# An antibody Fv against a DUF2442 domain-containing protein

The target is a DUF2442 domain-containing protein from Acetobacteraceae.

Target sequence: MIEEQRITGAHMAPGYRLHLTFADGAQGVVDLAPLVARGKVYRAIEAAPGAFRLVFDGTAIEWPDGAGDVVDFCADALRMQMVPARAAAE

Starting Fv, numbered sequentially along each chain: VH: EVQLVESGGGLVQPGGSLRLSCAASGFTFSYSLMHWVRQAPGKGLEWIGEIFPPLDKTNVHEKFKDRFTISVDKAKNSAYLQMNSLRAEDTAVYYCTRVLAGQTPAPDFDVWGQGTLVTVSS VL: DIQLTQSPSSLSASVGDRVTITCRASESVLRHPFYRLQWYQQKPGKAPKLLIYAGSKLQSGVPSRFSGSGSGTDFTLTISSLQPEDFATYYCQQYLKPRTFGQGTKLEIK

Structure prediction before any mutation:
């Protein structure tokens, strides 16, 4: 059963490892380092990894790009990409 | 108890300059976008520009780009609007507002200051 | 720039009336999956107050008699039963590109 994914908490750990908590309680990590390494628009994340905001009731996350636009990711896509935080505990 | 307080408005002659301040309290805007919006008497709202403090980067509307500059002082939790070559049509109330960064969802422009009046008159 | 045109520019209404205000954008304000359009209320001498974001989402603390609808380029703010405190000027605003506001709609008591 897939509901609309909503991020309720996020923080950026060293190495561009984005830690996420979703409304259903799921937690995991998304590695943004490959995107940051591409530069260009992703330089906004490199410059201020913690300067994101959760938008549209947590259904997306965005970083300002400094040019009046944003770098954003939808919560659904991040949920699909993340490595669950509890995977190593078993 | 989040507040934005504009100051520095007043009477100025055409061709003059004026610097407005926007002091923030109740939040740290180091990661938030700060915006300036104005409203001429009896007229609508007009967006001036924004600053993204982590990069110290501004985006100012083309209409104002050659005369207005936005800056920030993170240590004072304050944003500034430098206005040069002022004209009569720049007479307006100037507001600052925010786009809050953080771990919880928030809409754009959720908090505004009270405004500061700039009058450009001979 | 995305131009926003509100209709009407002003209207008179009585307490209890249903009021609709429209906002038309010169191009779509969609950035999937969300419309980048907001509605504000402004009373004389006061800063604008956010009512509706993302085209249709009600801001916390705003009475449920306010609602937003629309898609693409055409958006509507509705007040289902007008109250005395609702007489104000209303603005739409887009934030897909450099932010622009509609010219405003002044709602007056009849």
């Amino acid at each position: 059963m897939i509901e609309e994914q909503r991020i309720t908490g996020a923080h950026m750990a060293p190495g561009y490892r984005l830690h996420l908590t979703f409304a259903d309680g799921a937690q995991g990590v998304v590695d943004l380092a490959p995107l940051v390494a591409r530069g260009k628009v992703y330089r906004a994340i490199e410059a201020a990894p913690g300067a994101f905001r959760l938008v549209f009731d947590g259904t997306a996350i965005e970083w300002p790009d400094g040019a009046g636009d944003v770098v954003d990711f939808c919560a659904d896509a991040l949920r699909m990409q993340m490595v669950p935080a509890r995977a190593a505990a078993e | 108890e989040v507040q934005l307080v504009e100051s520095g408005g007043g009477l100025v002659q055409p061709g003059g300059s004026l610097r407005l301040s926007c002091a923030a309290s109740g939040f740290t805007f180091s990661y938030s976008l700060m915006h300036w919006v104005r409203q001429a008497p009896g007229k609508g709202l007009e967006w001036i520009g924004e600053i993204f403090p982590p990069l110290d980067k501004t985006n100012v509307h083309e209409k104002f780009k050659d005369r207005f500059t936005i800056s920030v002082d993170k240590a004072k939790n304050s944003a500034y609007l430098q206005m040069n070559s002022l004209r009569a049509e720049d007479t307006a109330v100037y507001y600052c507002t925010r786009v809050l960064a953080g771990q919880t969802p928030a809409p754009d422009f959720d908090v505004w200051g009270q405004g500061t009046l700039v009058t450009v008159s001979s | 720039d995305i131009q926003l045109t509100q209709s009407p520019s002003s209207l008179s209404a009585s307490v209890g009336d249903r009021v609709t205000i429209t906002c038309r954008a010169s191009e779509s304000v969609l950035r999937h999956p969300f419309y980048r359009l907001q509605w504000y209320q402004q009373k004389p001498g006061k800063a604008p107050k956010l009512l509706i974001y993302a085209g249709s989402k009600l801001q916390s603390g705003v009475p449920s008699r306010f609602s937003g609808s629309g898609s693409g380029t055409d958006f509507t703010l509705t007040i289902s039963s007008l109250q005395p405190e609702d007489f104000a000027t209303y603005y739409c605003q887009q934030y897909l590109k450099p932010r622009t506001f509609g010219q405003g709609t002044k709602l007056e008591i009849k």

Every structure and binding outcome here comes from prediction, and none has been measured.

## CDR-L1 and the target's acidic patch

The first mutant is L:Arg31His (L: and H: mark the antibody's light and heavy chains, and unprefixed residues are the target's). The arginine forms salt bridges with Asp69 and Asp72 and hydrogen-bonds to the Val70 backbone. The mutation is predicted to impair binding, so the starting design remains the template, the best design so far. The mutant cannot be placed reliably on the target. Histidine, shorter and mostly neutral, probably cannot serve both aspartates.

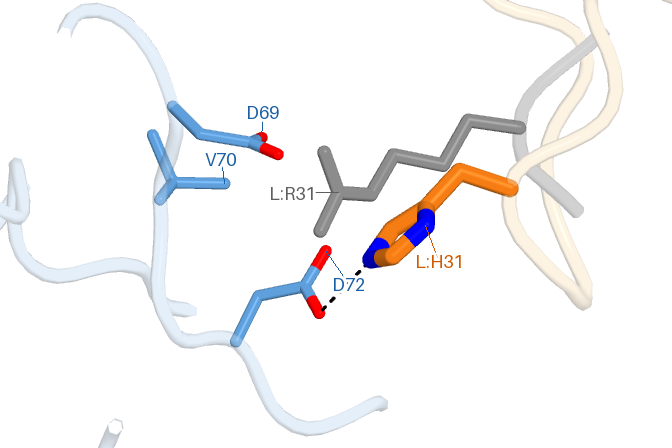
L:Arg31His beside Asp69, Val70 and Asp72, with the old side chain gray, the new one orange and target residues blue. Throughout, dashed lines are the polar contacts of just the one model drawn; the discussion ignores those that don't recur across predictions.

L:Phe34Gln replaces a ring that rests against Phe56 and Thr59. This too is predicted to impair binding and is set aside. No dependable complex emerges, but a neutral amide is plausibly a poor substitute for the broad face that met Phe56.

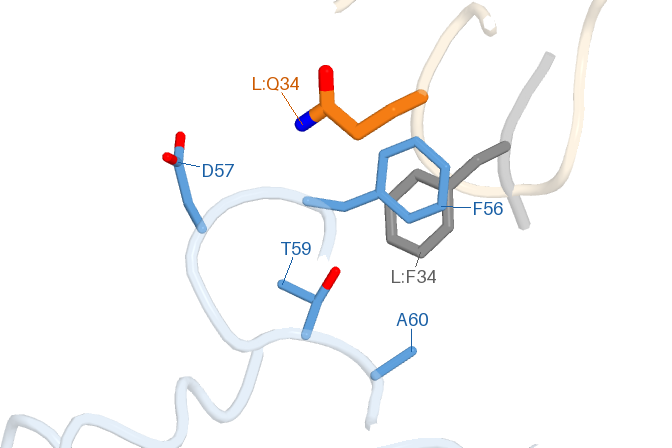
L:Phe34Gln with Phe56, Asp57, Thr59 and Ala60.

## The heavy-chain loops and their light-chain neighbours

In CDR-H2, H:Pro54Ile changes a proline lying against Ala48. It is predicted to improve binding greatly, and the mutant becomes the template. The isoleucine only grazes Ala48 and Ala51, but hydrogen bonds appear elsewhere, between the backbones of H:Gly102 and Leu54 and between L:Tyr53 and Asp57. The gain may therefore reflect how the whole Fv settles in this background.

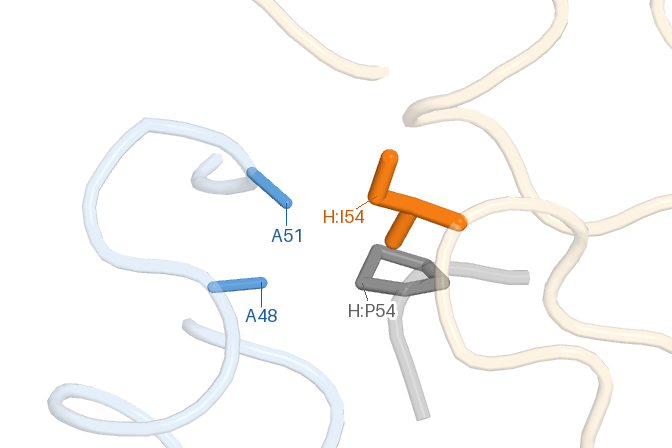
H:Pro54Ile near Ala48 and Ala51.

H:Leu100Val shortens a CDR-H3 residue that just brushes Arg53. Predicted binding is essentially unchanged, and the leucine stays. Valine is equally peripheral. H:Gln103 picks up Phe52 while H:Gly102 loses its bond to Leu54, changes that may cancel.

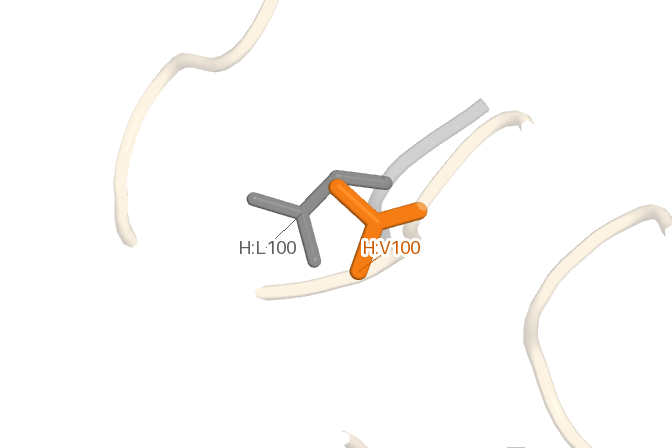
Close-up of H:Leu100Val, with no target residue near enough to draw.

L:Phe34Arg returns to the ring over Phe56 and Thr59. The prediction shows no real change in binding, so phenylalanine is retained. Arginine keeps the Phe56 contact, hydrogen-bonds to Thr59 and forms a salt bridge with Glu4. Its flat, charged end presumably makes up for the ring in a way glutamine cannot.

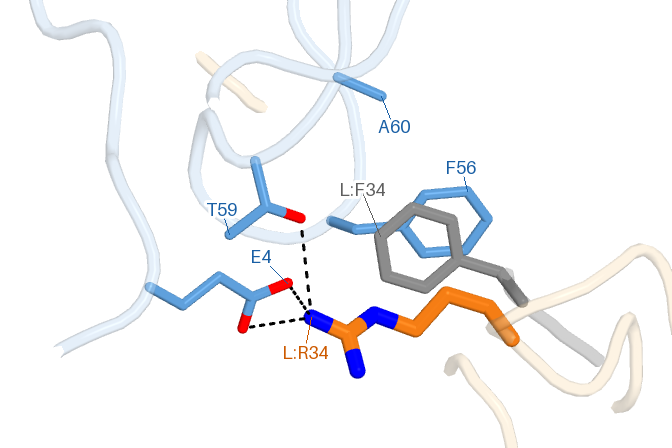
L:Phe34Arg with Glu4, Phe56, Thr59 and Ala60.

H:Asp108Gly removes the CDR-H3 carboxylate that pairs with Arg53. The loss is predicted to impair binding severely, and the template stands. With no trustworthy pose to inspect, the likely causes are the missing salt bridge and a floppier loop base.

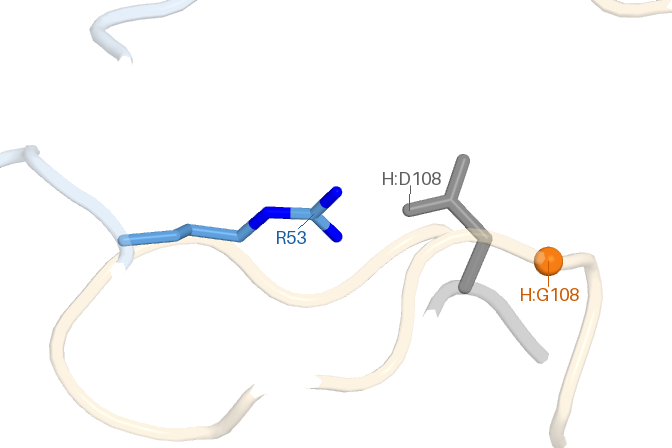
H:Asp108Gly and Arg53.

H:Phe52Tyr adds a hydroxyl to a CDR-H2 ring seated on Ala51, Pro64 and Gly66. This small addition is predicted to impair binding and is dropped. Tyrosine holds Pro64 and Gly66 but loses Ala51, suggesting that the ring shifts to accommodate a polar group on a largely nonpolar surface.

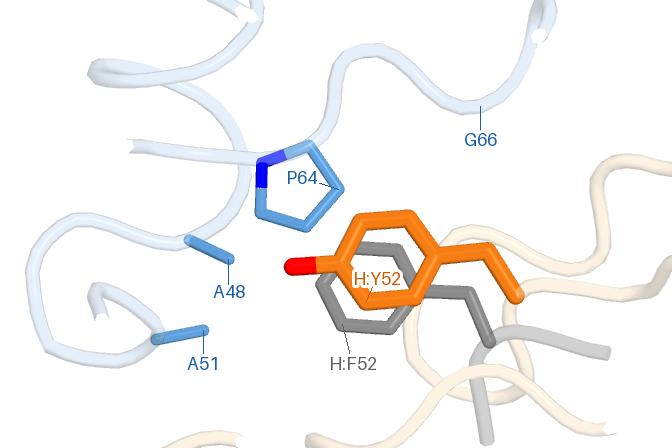
H:Phe52Tyr among Ala48, Ala51, Pro64 and Gly66.

In CDR-L3, L:Tyr95His alters a residue at the very edge of Phe56. It is predicted to impair binding sharply and is not kept. The mutant finds no convincing position on the target. So faint a contact does not explain this, though the tyrosine may support neighbouring loops.

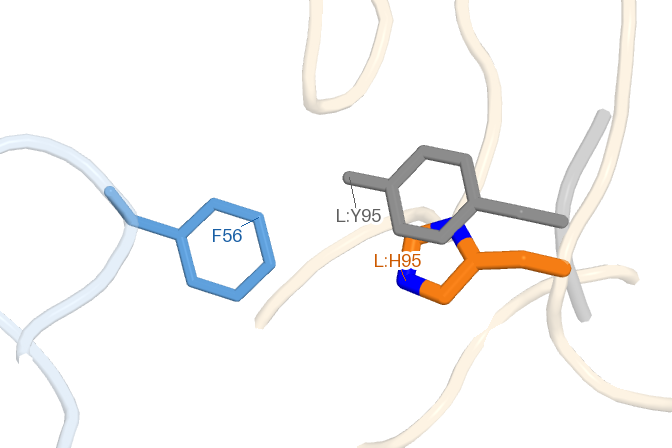
L:Tyr95His near Phe56.

H:Asp108Gln puts a neutral amide in place of the salt-bridge partner of Arg53. It is predicted to impair binding, though less than glycine does, and aspartate stays. Glutamine hardly reaches Arg53. H:Asn59 and L:Lys97 gain contacts around Ala67 and Gly68, while H:Phe52 loses Ala51 and H:Pro105 loses Asp57. Both replacements point to a need for the negative charge.

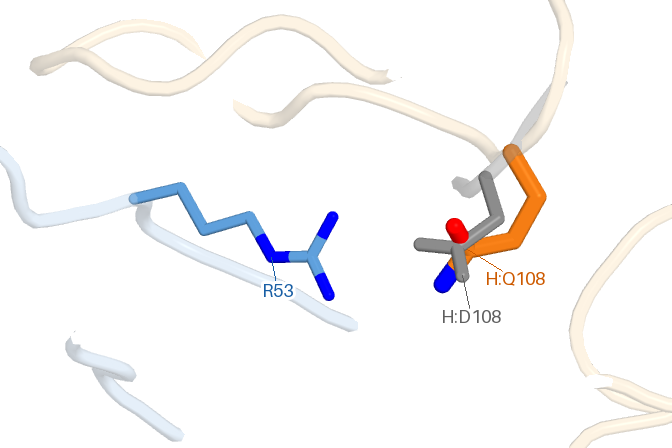
H:Asp108Gln and Arg53.

H:Leu55Gly + H:Asn59Arg + H:Asp108Lys changes a leucine touching Ala47, an asparagine skimming Ala67 and Gly68, and the same aspartate. Together they are predicted to impair binding heavily, and none is adopted. No reliable pose results. Lysine facing Arg53 is an obvious suspect, but the mutations cannot be judged separately.

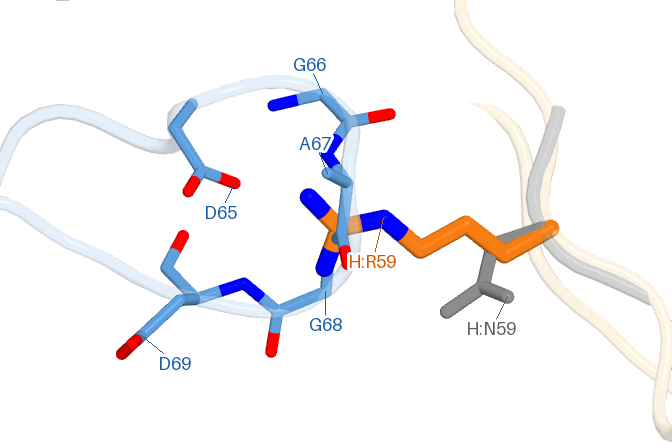
H:Asn59Arg, with the mutant laid onto the template's pose, beside target residues Asp65 to Asp69.

## The tip of CDR-H3 and the rim of CDR-L3

H:Gln103Asp shortens a residue that lies against Ala10 and hydrogen-bonds to its backbone. This mutation is predicted to improve binding and joins the template. Aspartate keeps both interactions and also meets Gly9 and Leu54. The shorter side chain probably fits more snugly against the strand, and no salt bridge is involved.

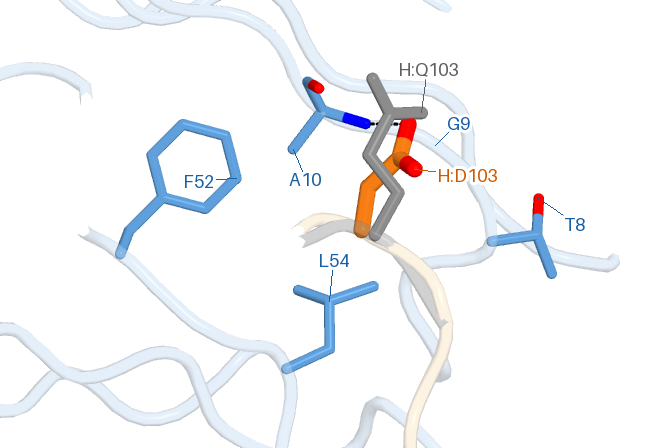
H:Gln103Asp with Thr8, Gly9, Ala10, Phe52 and Leu54.

H:Ala101Leu enlarges a side chain that only just reaches Phe52 and Arg53. The larger residue is predicted to improve binding and is carried forward. Leucine nestles among Ala51, Phe52, Arg53 and Pro64, apparently filling space that alanine leaves empty. H:Tyr31 lets go of Gly50 and Ala51, but H:Phe52 gains contact with Gly66, and H:Lys57 and H:Asn59 hydrogen-bond to the backbones of Asp65 and Ala67, respectively.

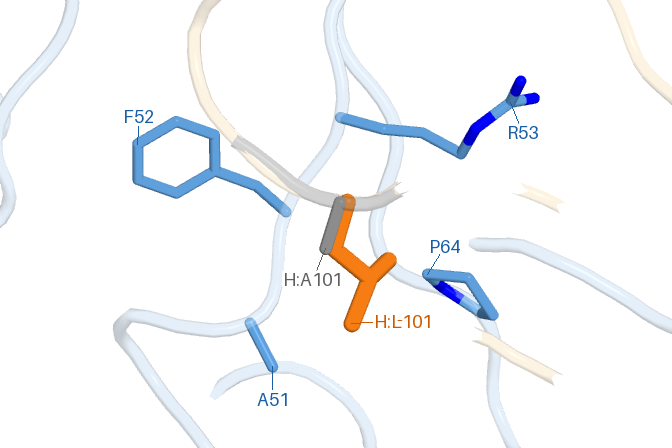
H:Ala101Leu among Ala51, Phe52, Arg53 and Pro64.

L:Pro98Arg changes a CDR-L3 residue with no lasting target contact. Binding is predicted to stay about the same, leaving the template as it is. The arginine merely skims Gly68 and finds no charged partner, which probably explains the indifference.

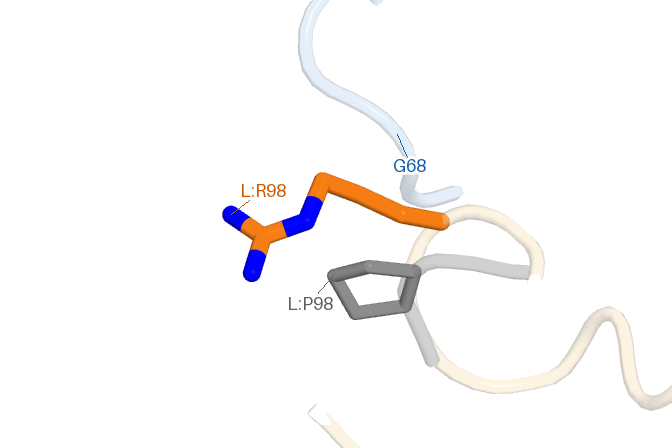
L:Pro98Arg near Gly68.

H:Leu101Phe puts a ring where leucine meets Ala51, Phe52, Arg53 and Pro64. The swap is predicted to impair binding, so leucine remains. Phenylalanine keeps those contacts and adds Glu62 and Trp63, and H:Tyr31 and H:Ile54 also gain contacts. However, the CDR-H2 interactions with Asp65, Gly66 and Ala67 that came with leucine disappear. The ring seems bulky enough to tilt that loop away, so touching more residues need not mean a better fit.

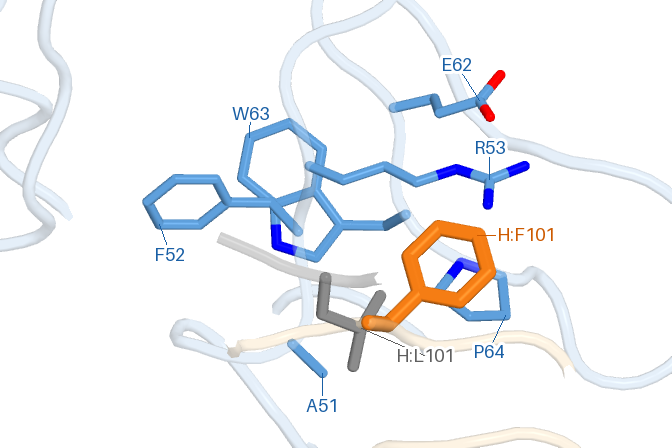
H:Leu101Phe with Ala51, Phe52, Arg53, Glu62, Trp63 and Pro64.

## CDR-H2 and the flank of CDR-H3

H:Ile54Pro + H:Ala106Asn + L:Tyr35His replaces an isoleucine now resting on Ala51, an alanine whose backbone hydrogen-bonds to Arg53, and a tyrosine lightly touching Phe56. The combination is predicted to impair binding badly and is discarded. Proline keeps Ala51 and asparagine keeps the backbone bond, but histidine has no steady contact. H:Leu55 gains Ala48, while hydrogen bonds from H:Lys57 to Asp65 and from the H:Leu100 backbone to Arg53 vanish. Those losses may contribute, but cannot be assigned to one mutation.

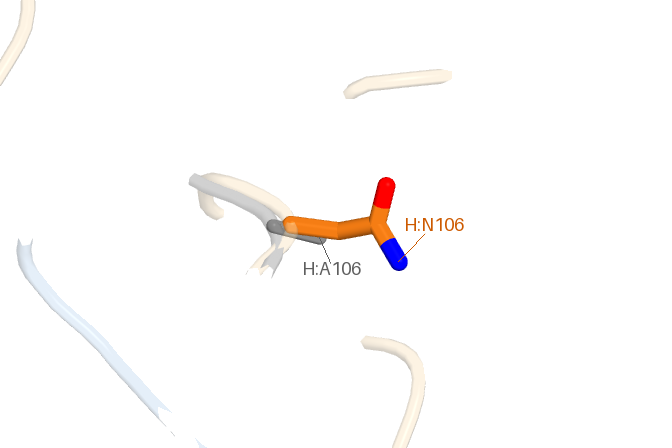
Close-up of H:Ala106Asn from the mutant containing L:Tyr35His, with no target residue near enough to draw.

H:Pro53Ile + H:Ile54Pro + H:Ala106Asn repeats the changes facing Ala51 and Arg53, leaves L:Tyr35 alone, and replaces a proline with no persistent target contact. This set is predicted to improve binding and becomes the template. H:Ile53 stays clear of the target, H:Pro54 rests on Ala51, and H:Asn106 only brushes Arg53. H:Leu55 again gains Ala48, and H:Asp108 no longer sits close to the like-charged Glu62, which may relieve some repulsion. The contrast with the previous mutant could come from keeping L:Tyr35, introducing H:Ile53, or both. Proline at H:54 is evidently acceptable in this setting.

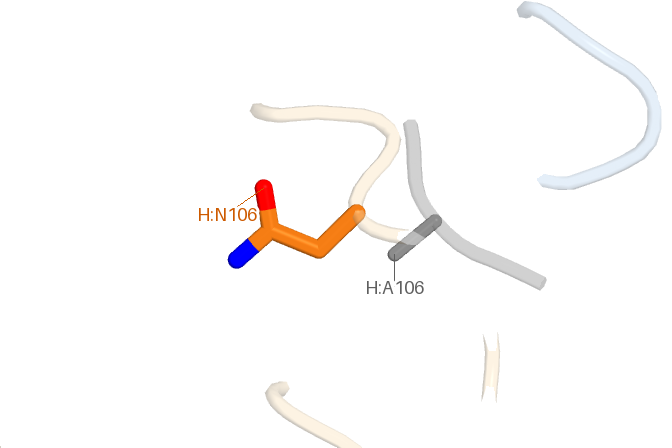
Close-up of H:Ala106Asn from the mutant containing H:Pro53Ile, with no target residue near enough to draw.

## What the target wants

That last mutant is the best overall. It carries H:Pro53Ile + H:Ala101Leu + H:Gln103Asp + H:Ala106Asn, with H:54 back at its original proline. Its interface is modelled with confidence, and it is predicted to bind far better than the starting design.

Final sequence: VH: EVQLVESGGGLVQPGGSLRLSCAASGFTFSYSLMHWVRQAPGKGLEWIGEIFIPLDKTNVHEKFKDRFTISVDKAKNSAYLQMNSLRAEDTAVYYCTRVLLGDTPNPDFDVWGQGTLVTVSS VL: DIQLTQSPSSLSASVGDRVTITCRASESVLRHPFYRLQWYQQKPGKAPKLLIYAGSKLQSGVPSRFSGSGSGTDFTLTISSLQPEDFATYYCQQYLKPRTFGQGTKLEIK

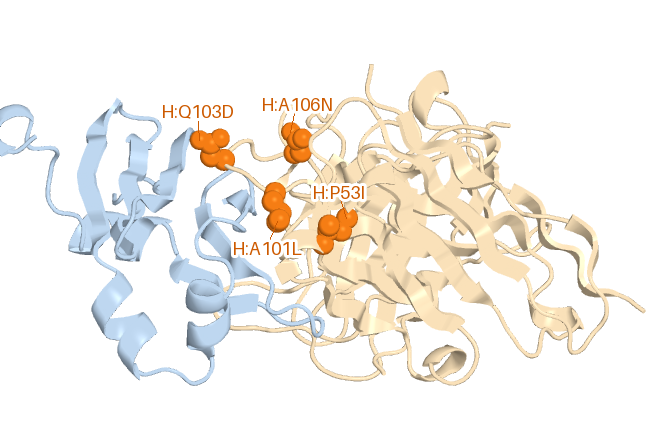
The whole final complex, with the target pale blue, the binder pale orange and side chains that differ from the start as orange spheres.

The predictions favor matched charges: aspartate at H:108 for Arg53, and arginine at L:31 for Asp69 and Asp72. L:Arg36, never varied, likewise pairs with Glu62 and Asp72. Around Ala51 and Pro64 they favor nonpolar side chains of the right size, leucine at H:101 and phenylalanine at H:52. The CDR-H3 tip does best with a short aspartate at H:103 against the Ala10 backbone, beside H:Gly102 and its backbone bonds to Phe52 and Leu54. Over Phe56, L:34 accepts phenylalanine or arginine.

The predictions disfavor removing the charge at H:108 or L:31, an aromatic ring at H:101, a hydroxyl on H:Phe52, and glutamine at L:34. The changes tried at H:100 and L:98 make little difference, but light contact is no guarantee of tolerance: L:Tyr95 scarcely meets the target and is still best left in place.